Side-chain replacements in a minibinder against a Streptomyces aldehyde dehydrogenase

The target is an aldehyde dehydrogenase from Streptomyces, possibly a single domain of it.

Target sequence: MWIDWSLDGVGSAGEEVEDVAAAVRAVEISVERARRAFETDSQWRTLRRAADRMQARMLDEGRKALARGEGWGTTIEGVHVRLEPRE

Starting binder: MELSKEEIEEMFIKMAKKIIKKNGGEVSPKVALSVLIIMLFVYIAIKNKGKKKHFYLYLLPLQ

Predicted complex (target, then binder):
Amino acid sequence: MWIDWSLDGVGSAGEEVEDVAAAVRAVEISVERARRAFETDSQWRTLRRAADRMQARMLDEGRKALARGEGWGTTIEGVHVRLEPRE
Amino acid sequence: MELSKEEIEEMFIKMAKKIIKKNGGEVSPKVALSVLIIMLFVYIAIKNKGKKKHFYLYLLPLQ
Repeated sequence: MWIDWSLDGVGSAGEEVEDVAAAVRAVEISVERARRAFETDSQWRTLRRAADRMQARMLDEGRKALARGEGWGTTIEGVHVRLEPRE
Repeated sequence: MELSKEEIEEMFIKMAKKIIKKNGGEVSPKVALSVLIIMLFVYIAIKNKGKKKHFYLYLLPLQ
């Protein structure tokens, strides 16, 4: 499958991943990597909460759509994620 | 010429810190998700050795 991450006014990036779980792991790794960018736990917890919601929707809505052979996408606070079935 | 994993990460960490500083050190859900996407760009760049075919970037605030 293909995943695309887009941020308004900045750009986008994409890659092929094995499944939705791999995309969820990419988010988790990126949240952990982002720790260094924050000065306080409060700032980081705001990211953690937002990432939790995104990961949950990917695992539920995204996985269900891909199981039907359909694309899935959403926009959360100006951040766009898209999952596309690929061989 | 390729950047090392540390150089790529450091570049994007600096960007993330600039975004937070520009917002007065406050991290709203929008700011937080912006930082997350920048870190996903780091993840993709490291995994794919920074190959441009994985990216479509406008002008990044590197100043």

All structures and binding outcomes here are computed predictions of the interface, untested by experiment.

The first design replaces S with A at position 34 and V with L at position 42, and I'd call it a predicted winner over the starting binder. Both sites lie in the binder's second helix. A34 rests against target L7 as serine did, while L42 only grazes target R33, where valine packed. Alanine's preference for helices and nonpolar neighbours may help, but the two effects cannot be separated. This design becomes the template, the basis for further replacements and comparisons.

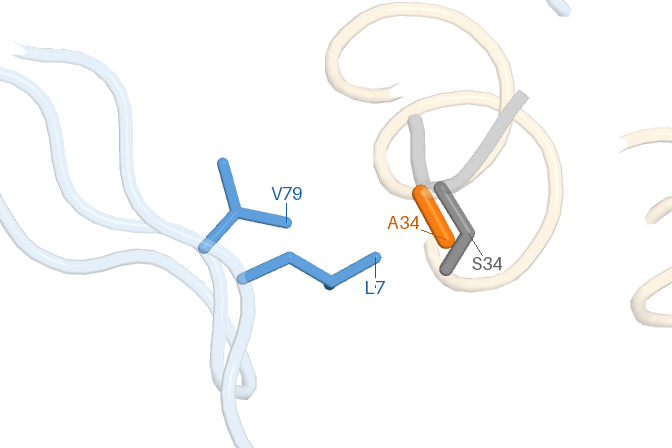
S to A at position 34 beside target L7 and V79, with the old side chain gray, the new one orange and target residues blue. These views use one predicted model apiece and draw its polar contacts as dashes; the text follows the consensus of the predictions, so the two can differ.

Next come Y to L at position 56 and Y to E at position 58, in the binder's strand, and predicted binding is about as tight as the template's. L56 keeps the backbone hydrogen bond to target S12, while E58 largely gives up packing against target V10 and G11. Backbone pairing may explain the tolerance. The template stays.

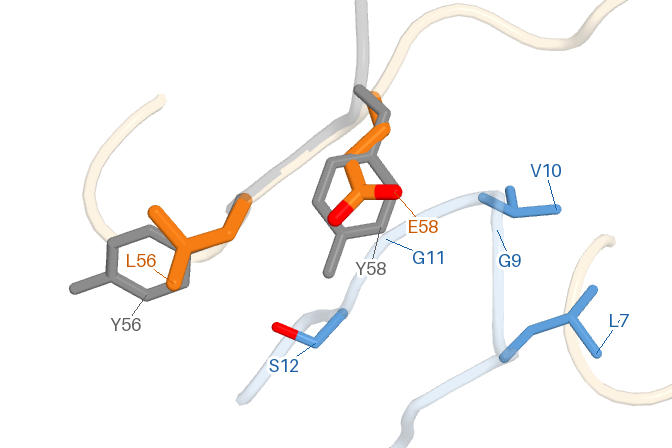
Y to L at position 56 and Y to E at position 58, near target V10, G11 and S12.

Changing L to P at position 40 and I to F at position 44 greatly destabilizes the modelled complex. In the template's second helix, L40 meets target W5, A26, V27 and S30, and I44 covers target A13 through E15. The new design cannot be placed reliably, so its contacts are unknown. Proline, which lacks a backbone NH, plausibly disrupts the helix. Neither replacement is kept.

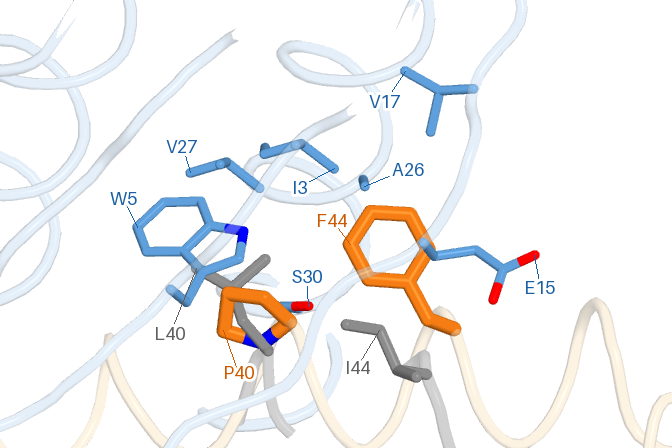
L to P at position 40 and I to F at position 44, near target W5, E15, A26 and S30.

I'd rate V to E at position 27 with F to K at position 41 as neutral for predicted binding. Loop residue 27 leaves target F38 and T46, stays against Q43 and hydrogen-bonds to S42. In the second helix, K41 trades the ring's packing against target W5 and G11 through A13 for a hydrogen bond to the S12 backbone. New polar contacts may offset lost packing. The template is retained.

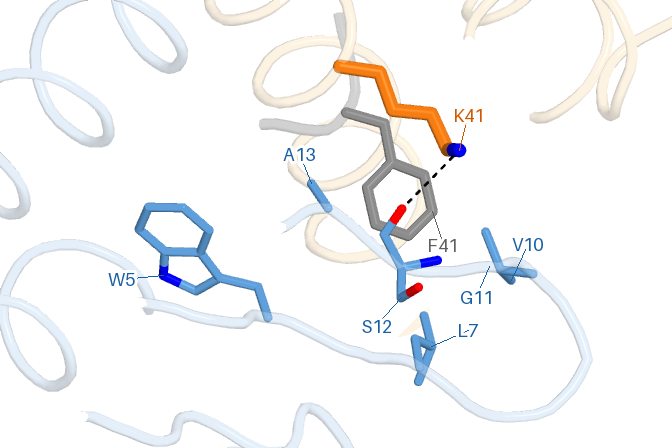
F to K at position 41, near target W5, G11, S12 and A13.

With I to A at position 37 and Y to F at position 43, both in the second helix, the binder is expected to hold about as tightly as the template. A37 loses target W5 but still reaches L7 and V79. F43 meets target A26 and I29 as tyrosine did, suggesting that the hydroxyl is dispensable. Neither replacement is adopted.

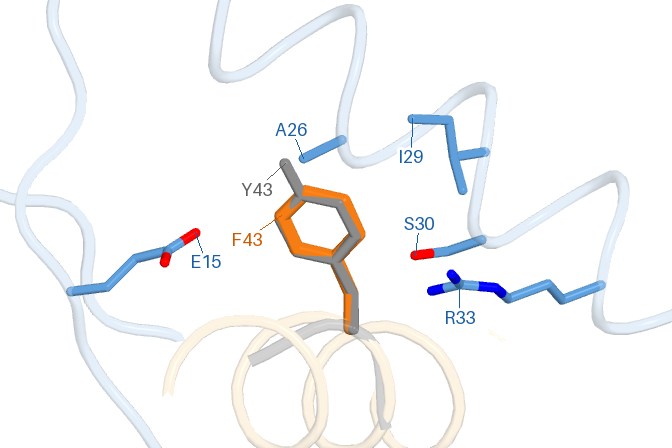
Y to F at position 43, near target A26 and I29.

The outcome of K to E at position 5, in the first helix, is a more stable predicted complex. Neither residue touches the target consistently. Elsewhere, binder H54 gains hydrogen bonds to target E16 and binder Y56 gains one to target D4, while binder L33 loses target V79. The charge reversal may act indirectly, but local contacts do not explain the gain. This design becomes the template.

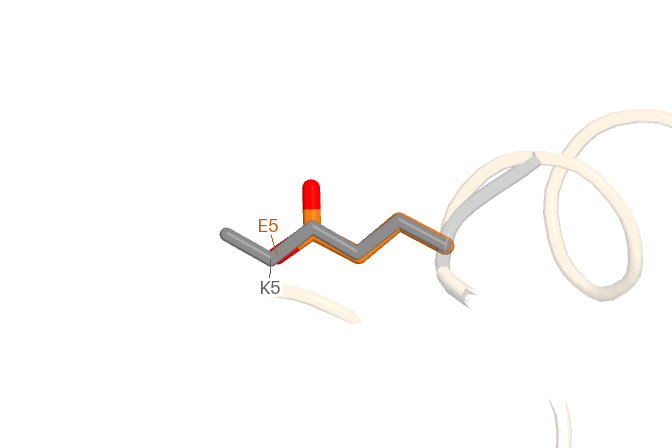
K to E at position 5, with no target residue near enough to draw.

I'd call I to E at position 19 with L to N at position 60 a winner for predicted binding. Position 19, in the first helix, only brushes target V10 either way. Loop residue N60 retains leucine's packing and backbone pairing with V10, and exchanges packing against target G9 for a hydrogen bond to its backbone. An amide may suit this stretch of accessible backbone, though either replacement could contribute. Both enter the template.

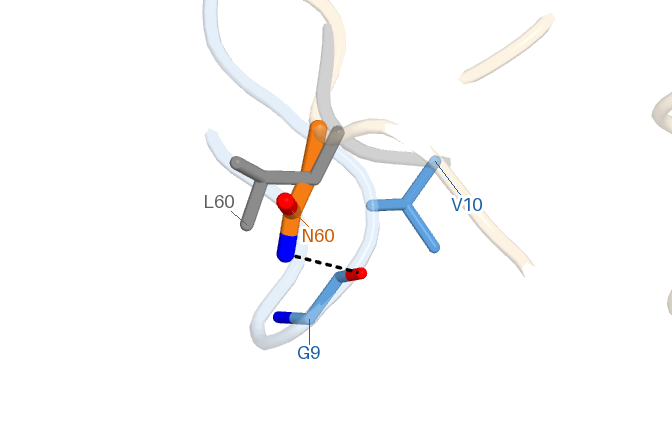
L to N at position 60, beside target G9 and V10.

The next design carries L to F at position 40 alone and is predicted to bind far more loosely than the template. Leucine bridges target W5 and the target helix at A26, V27 and S30, whereas phenylalanine meets W5 and A13. Binder M39 also loses its hydrogen bond to target S30, and binder I44 loses target A13 and G14. The ring appears too bulky for the site, and leucine stays.

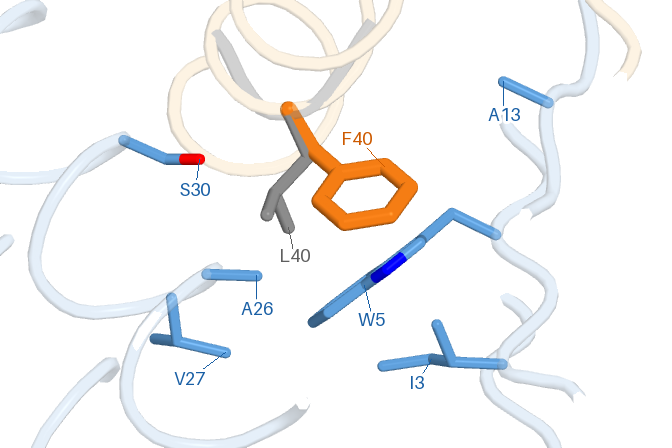
L to F at position 40, among target W5, A13, A26, V27 and S30.

Together, E to W at position 9 and Y to L at position 43 strongly destabilize the computed complex. In the first helix, W9 lies against target R33, and glutamate's salt bridge to target R36 is gone. L43 still meets target A26 and I29, but binder M39 loses its hydrogen bond to target S30. Either the lost charge or the lost ring at position 43 could be responsible, and new salt bridges elsewhere do not compensate. The pair is dropped.

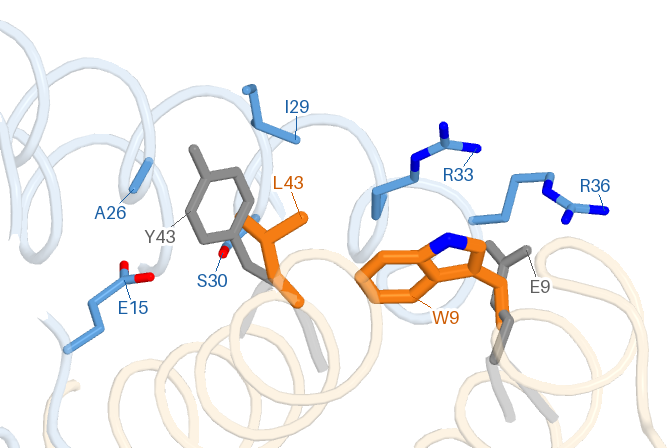
E to W at position 9 and Y to L at position 43, near target A26, I29, R33 and R36.

I'd judge N to G at position 60 a loser for predicted binding. Glycine preserves backbone pairing with target V10 but loses the packing there and the hydrogen bond to target G9. The side chain thus seems to matter, and glycine may also loosen the loop. The template keeps N60.

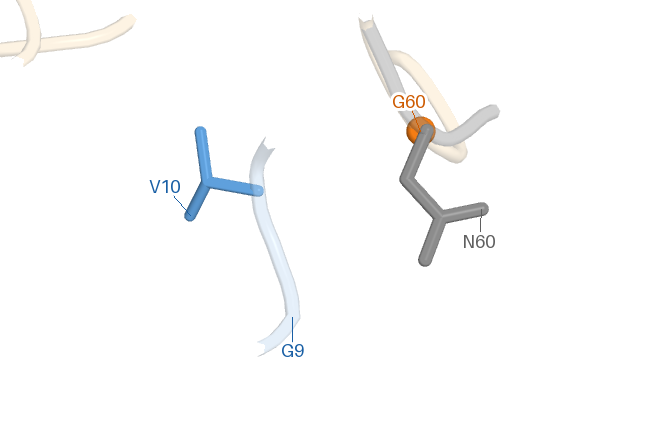
N to G at position 60, beside target G9 and V10.

For L to S at position 57, in the strand, the prediction is a much looser binder than the template. Leucine rests on target A13, while serine finds no lasting partner. Hydrogen bonds from binder N48 to target E15 and between the backbones of binder H54 and target E16 also disappear. Leucine's nonpolar bulk probably helps seat the strand, and it is retained.

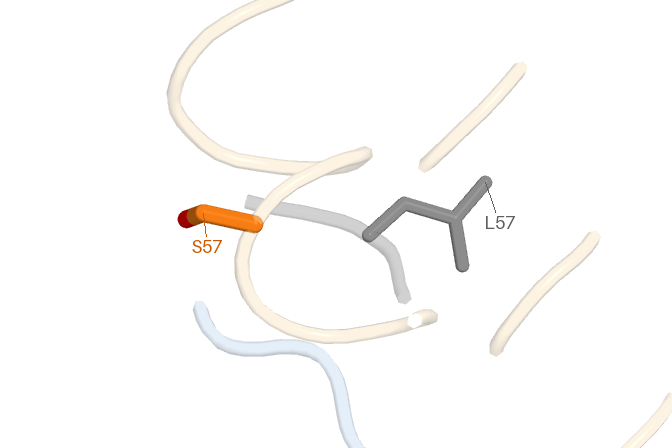
L to S at position 57, with the old binder superimposed on the new pose.

Combining L to F at position 33 with F to K at position 55 destabilizes the modelled complex. In the second helix, F33 keeps target A50 and I76 and adds M54 and V79. In the strand, K55 lies against target E15 as phenylalanine did. These contacts do not explain the decline, and touching more residues is evidently no guarantee of improvement. The template stands.

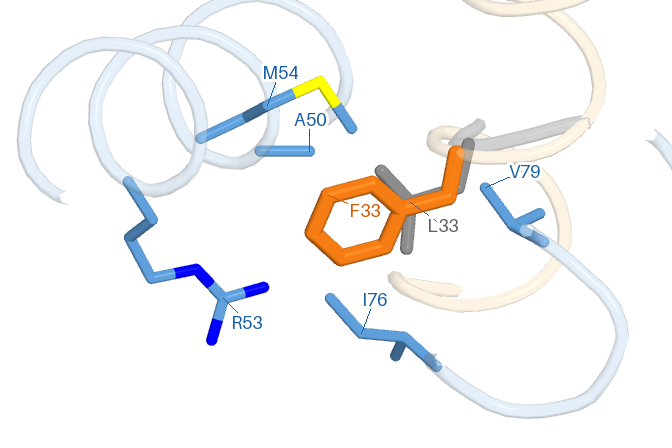
L to F at position 33, near target A50, M54, I76 and V79.

I'd call M to L at position 15 with I to W at position 44 a heavy loser for predicted binding. Position 15, in the first helix, scarcely reaches target V10 in either form. W44 packs against and hydrogen-bonds to target E15 but abandons A13 and G14. The indole may be too large to lie where isoleucine does, although its effect is not isolated. Neither replacement is kept.

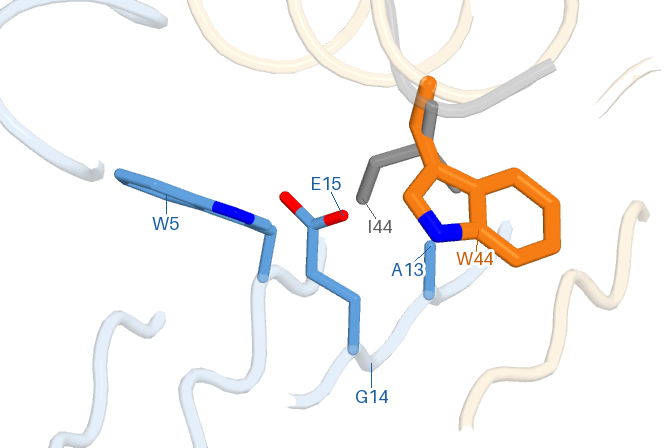
I to W at position 44, near target A13, G14 and E15.

Under evaluation next are A to V at position 16 and I to F at position 44, giving far weaker predicted binding than the template. V16, in the first helix, makes fuller contact with target A37. F44 keeps target A13 and E15 but exchanges G14 for W5, and binder V35 and L36 lose target F38 and L47, respectively. Added bulk at either site may shift the helices. The template is unchanged.

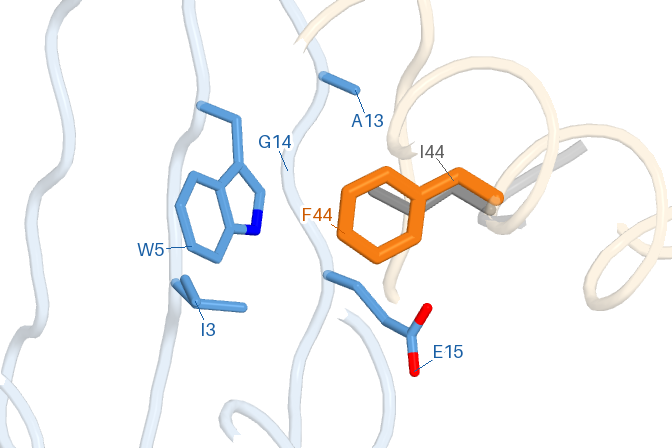
I to F at position 44, near target W5, A13, G14 and E15.

The outcome of F to Q at position 55 with L to I at position 62 is a less stable predicted complex. Q55 still meets target E15, and position 62, in the terminal loop, has no persistent contact either way. Binder N48 loses its hydrogen bond to target E15, and binder Y56 its packing against target D4. Both designs lacking F55 fare worse, hinting that its ring helps, though each carries another replacement. The pair is discarded.

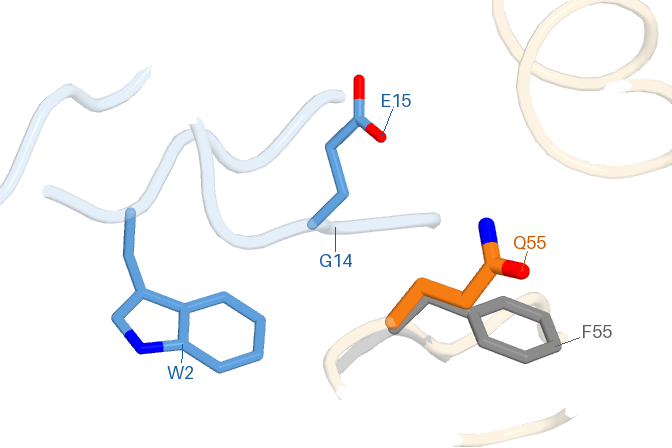
F to Q at position 55, near target W2, G14 and E15.

I'd count V to F at position 27 with A to G at position 34 as a predicted loss for binding. F27 keeps target Q43 and T46 but trades F38 for L47, while G34 only skims target L7 and V79. The first helix loses contacts too, including the salt bridge from binder E10 to target R36. The ring may displace that helix, or glycine may weaken the second. Neither is adopted.

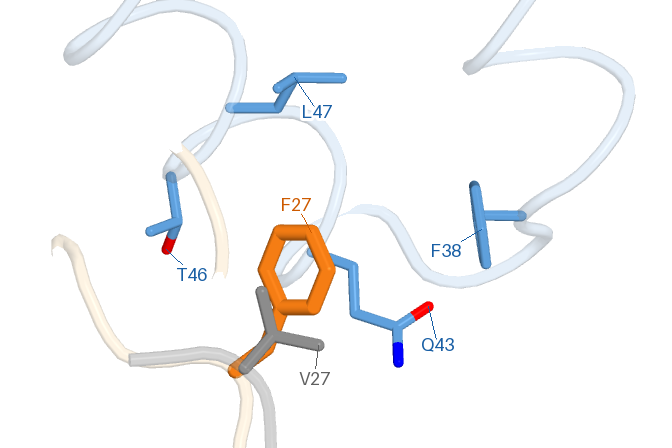
V to F at position 27, near target F38, Q43, T46 and L47.

The best design carries K to E at position 5, I to E at position 19, S to A at position 34, V to L at position 42 and L to N at position 60. It is predicted to bind far better than the starting binder, with a confidently modelled interface.

Final binder: MELSEEEIEEMFIKMAKKEIKKNGGEVSPKVALAVLIIMLFLYIAIKNKGKKKHFYLYLNPLQ

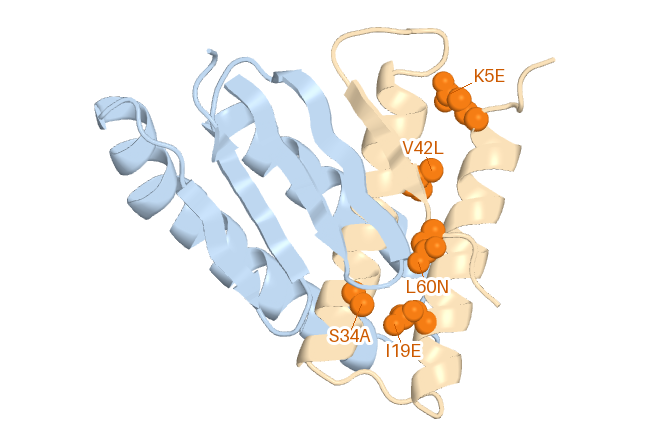
The final complex, with the target pale blue, the binder pale orange and side chains that differ from the start as orange spheres.

The predictions favor a binder whose second helix lays a largely nonpolar face across the target's helices and strands, using L33, A34, L36, M39, L40 and I44. Positions 40 and 44 appear to need medium-sized aliphatic side chains. Along target V10 through E16, the models favor backbone pairing, supported by nonpolar L57, probably an aromatic residue at 55, and a hydrogen-bonding side chain at 60. Binder E9 and E10 complement target R36, binder K47 complements target E15, and glutamate is preferred to lysine at binder position 5.

Binder positions 37, 41, 56 and 58 tolerate the paired replacements tried, without gain. The predictions argue most directly against phenylalanine at 40, serine at 57 and glycine at 60. Paired replacements also caution against aromatic rings at 44, proline or glycine within the second helix, and loss of the acid at position 9.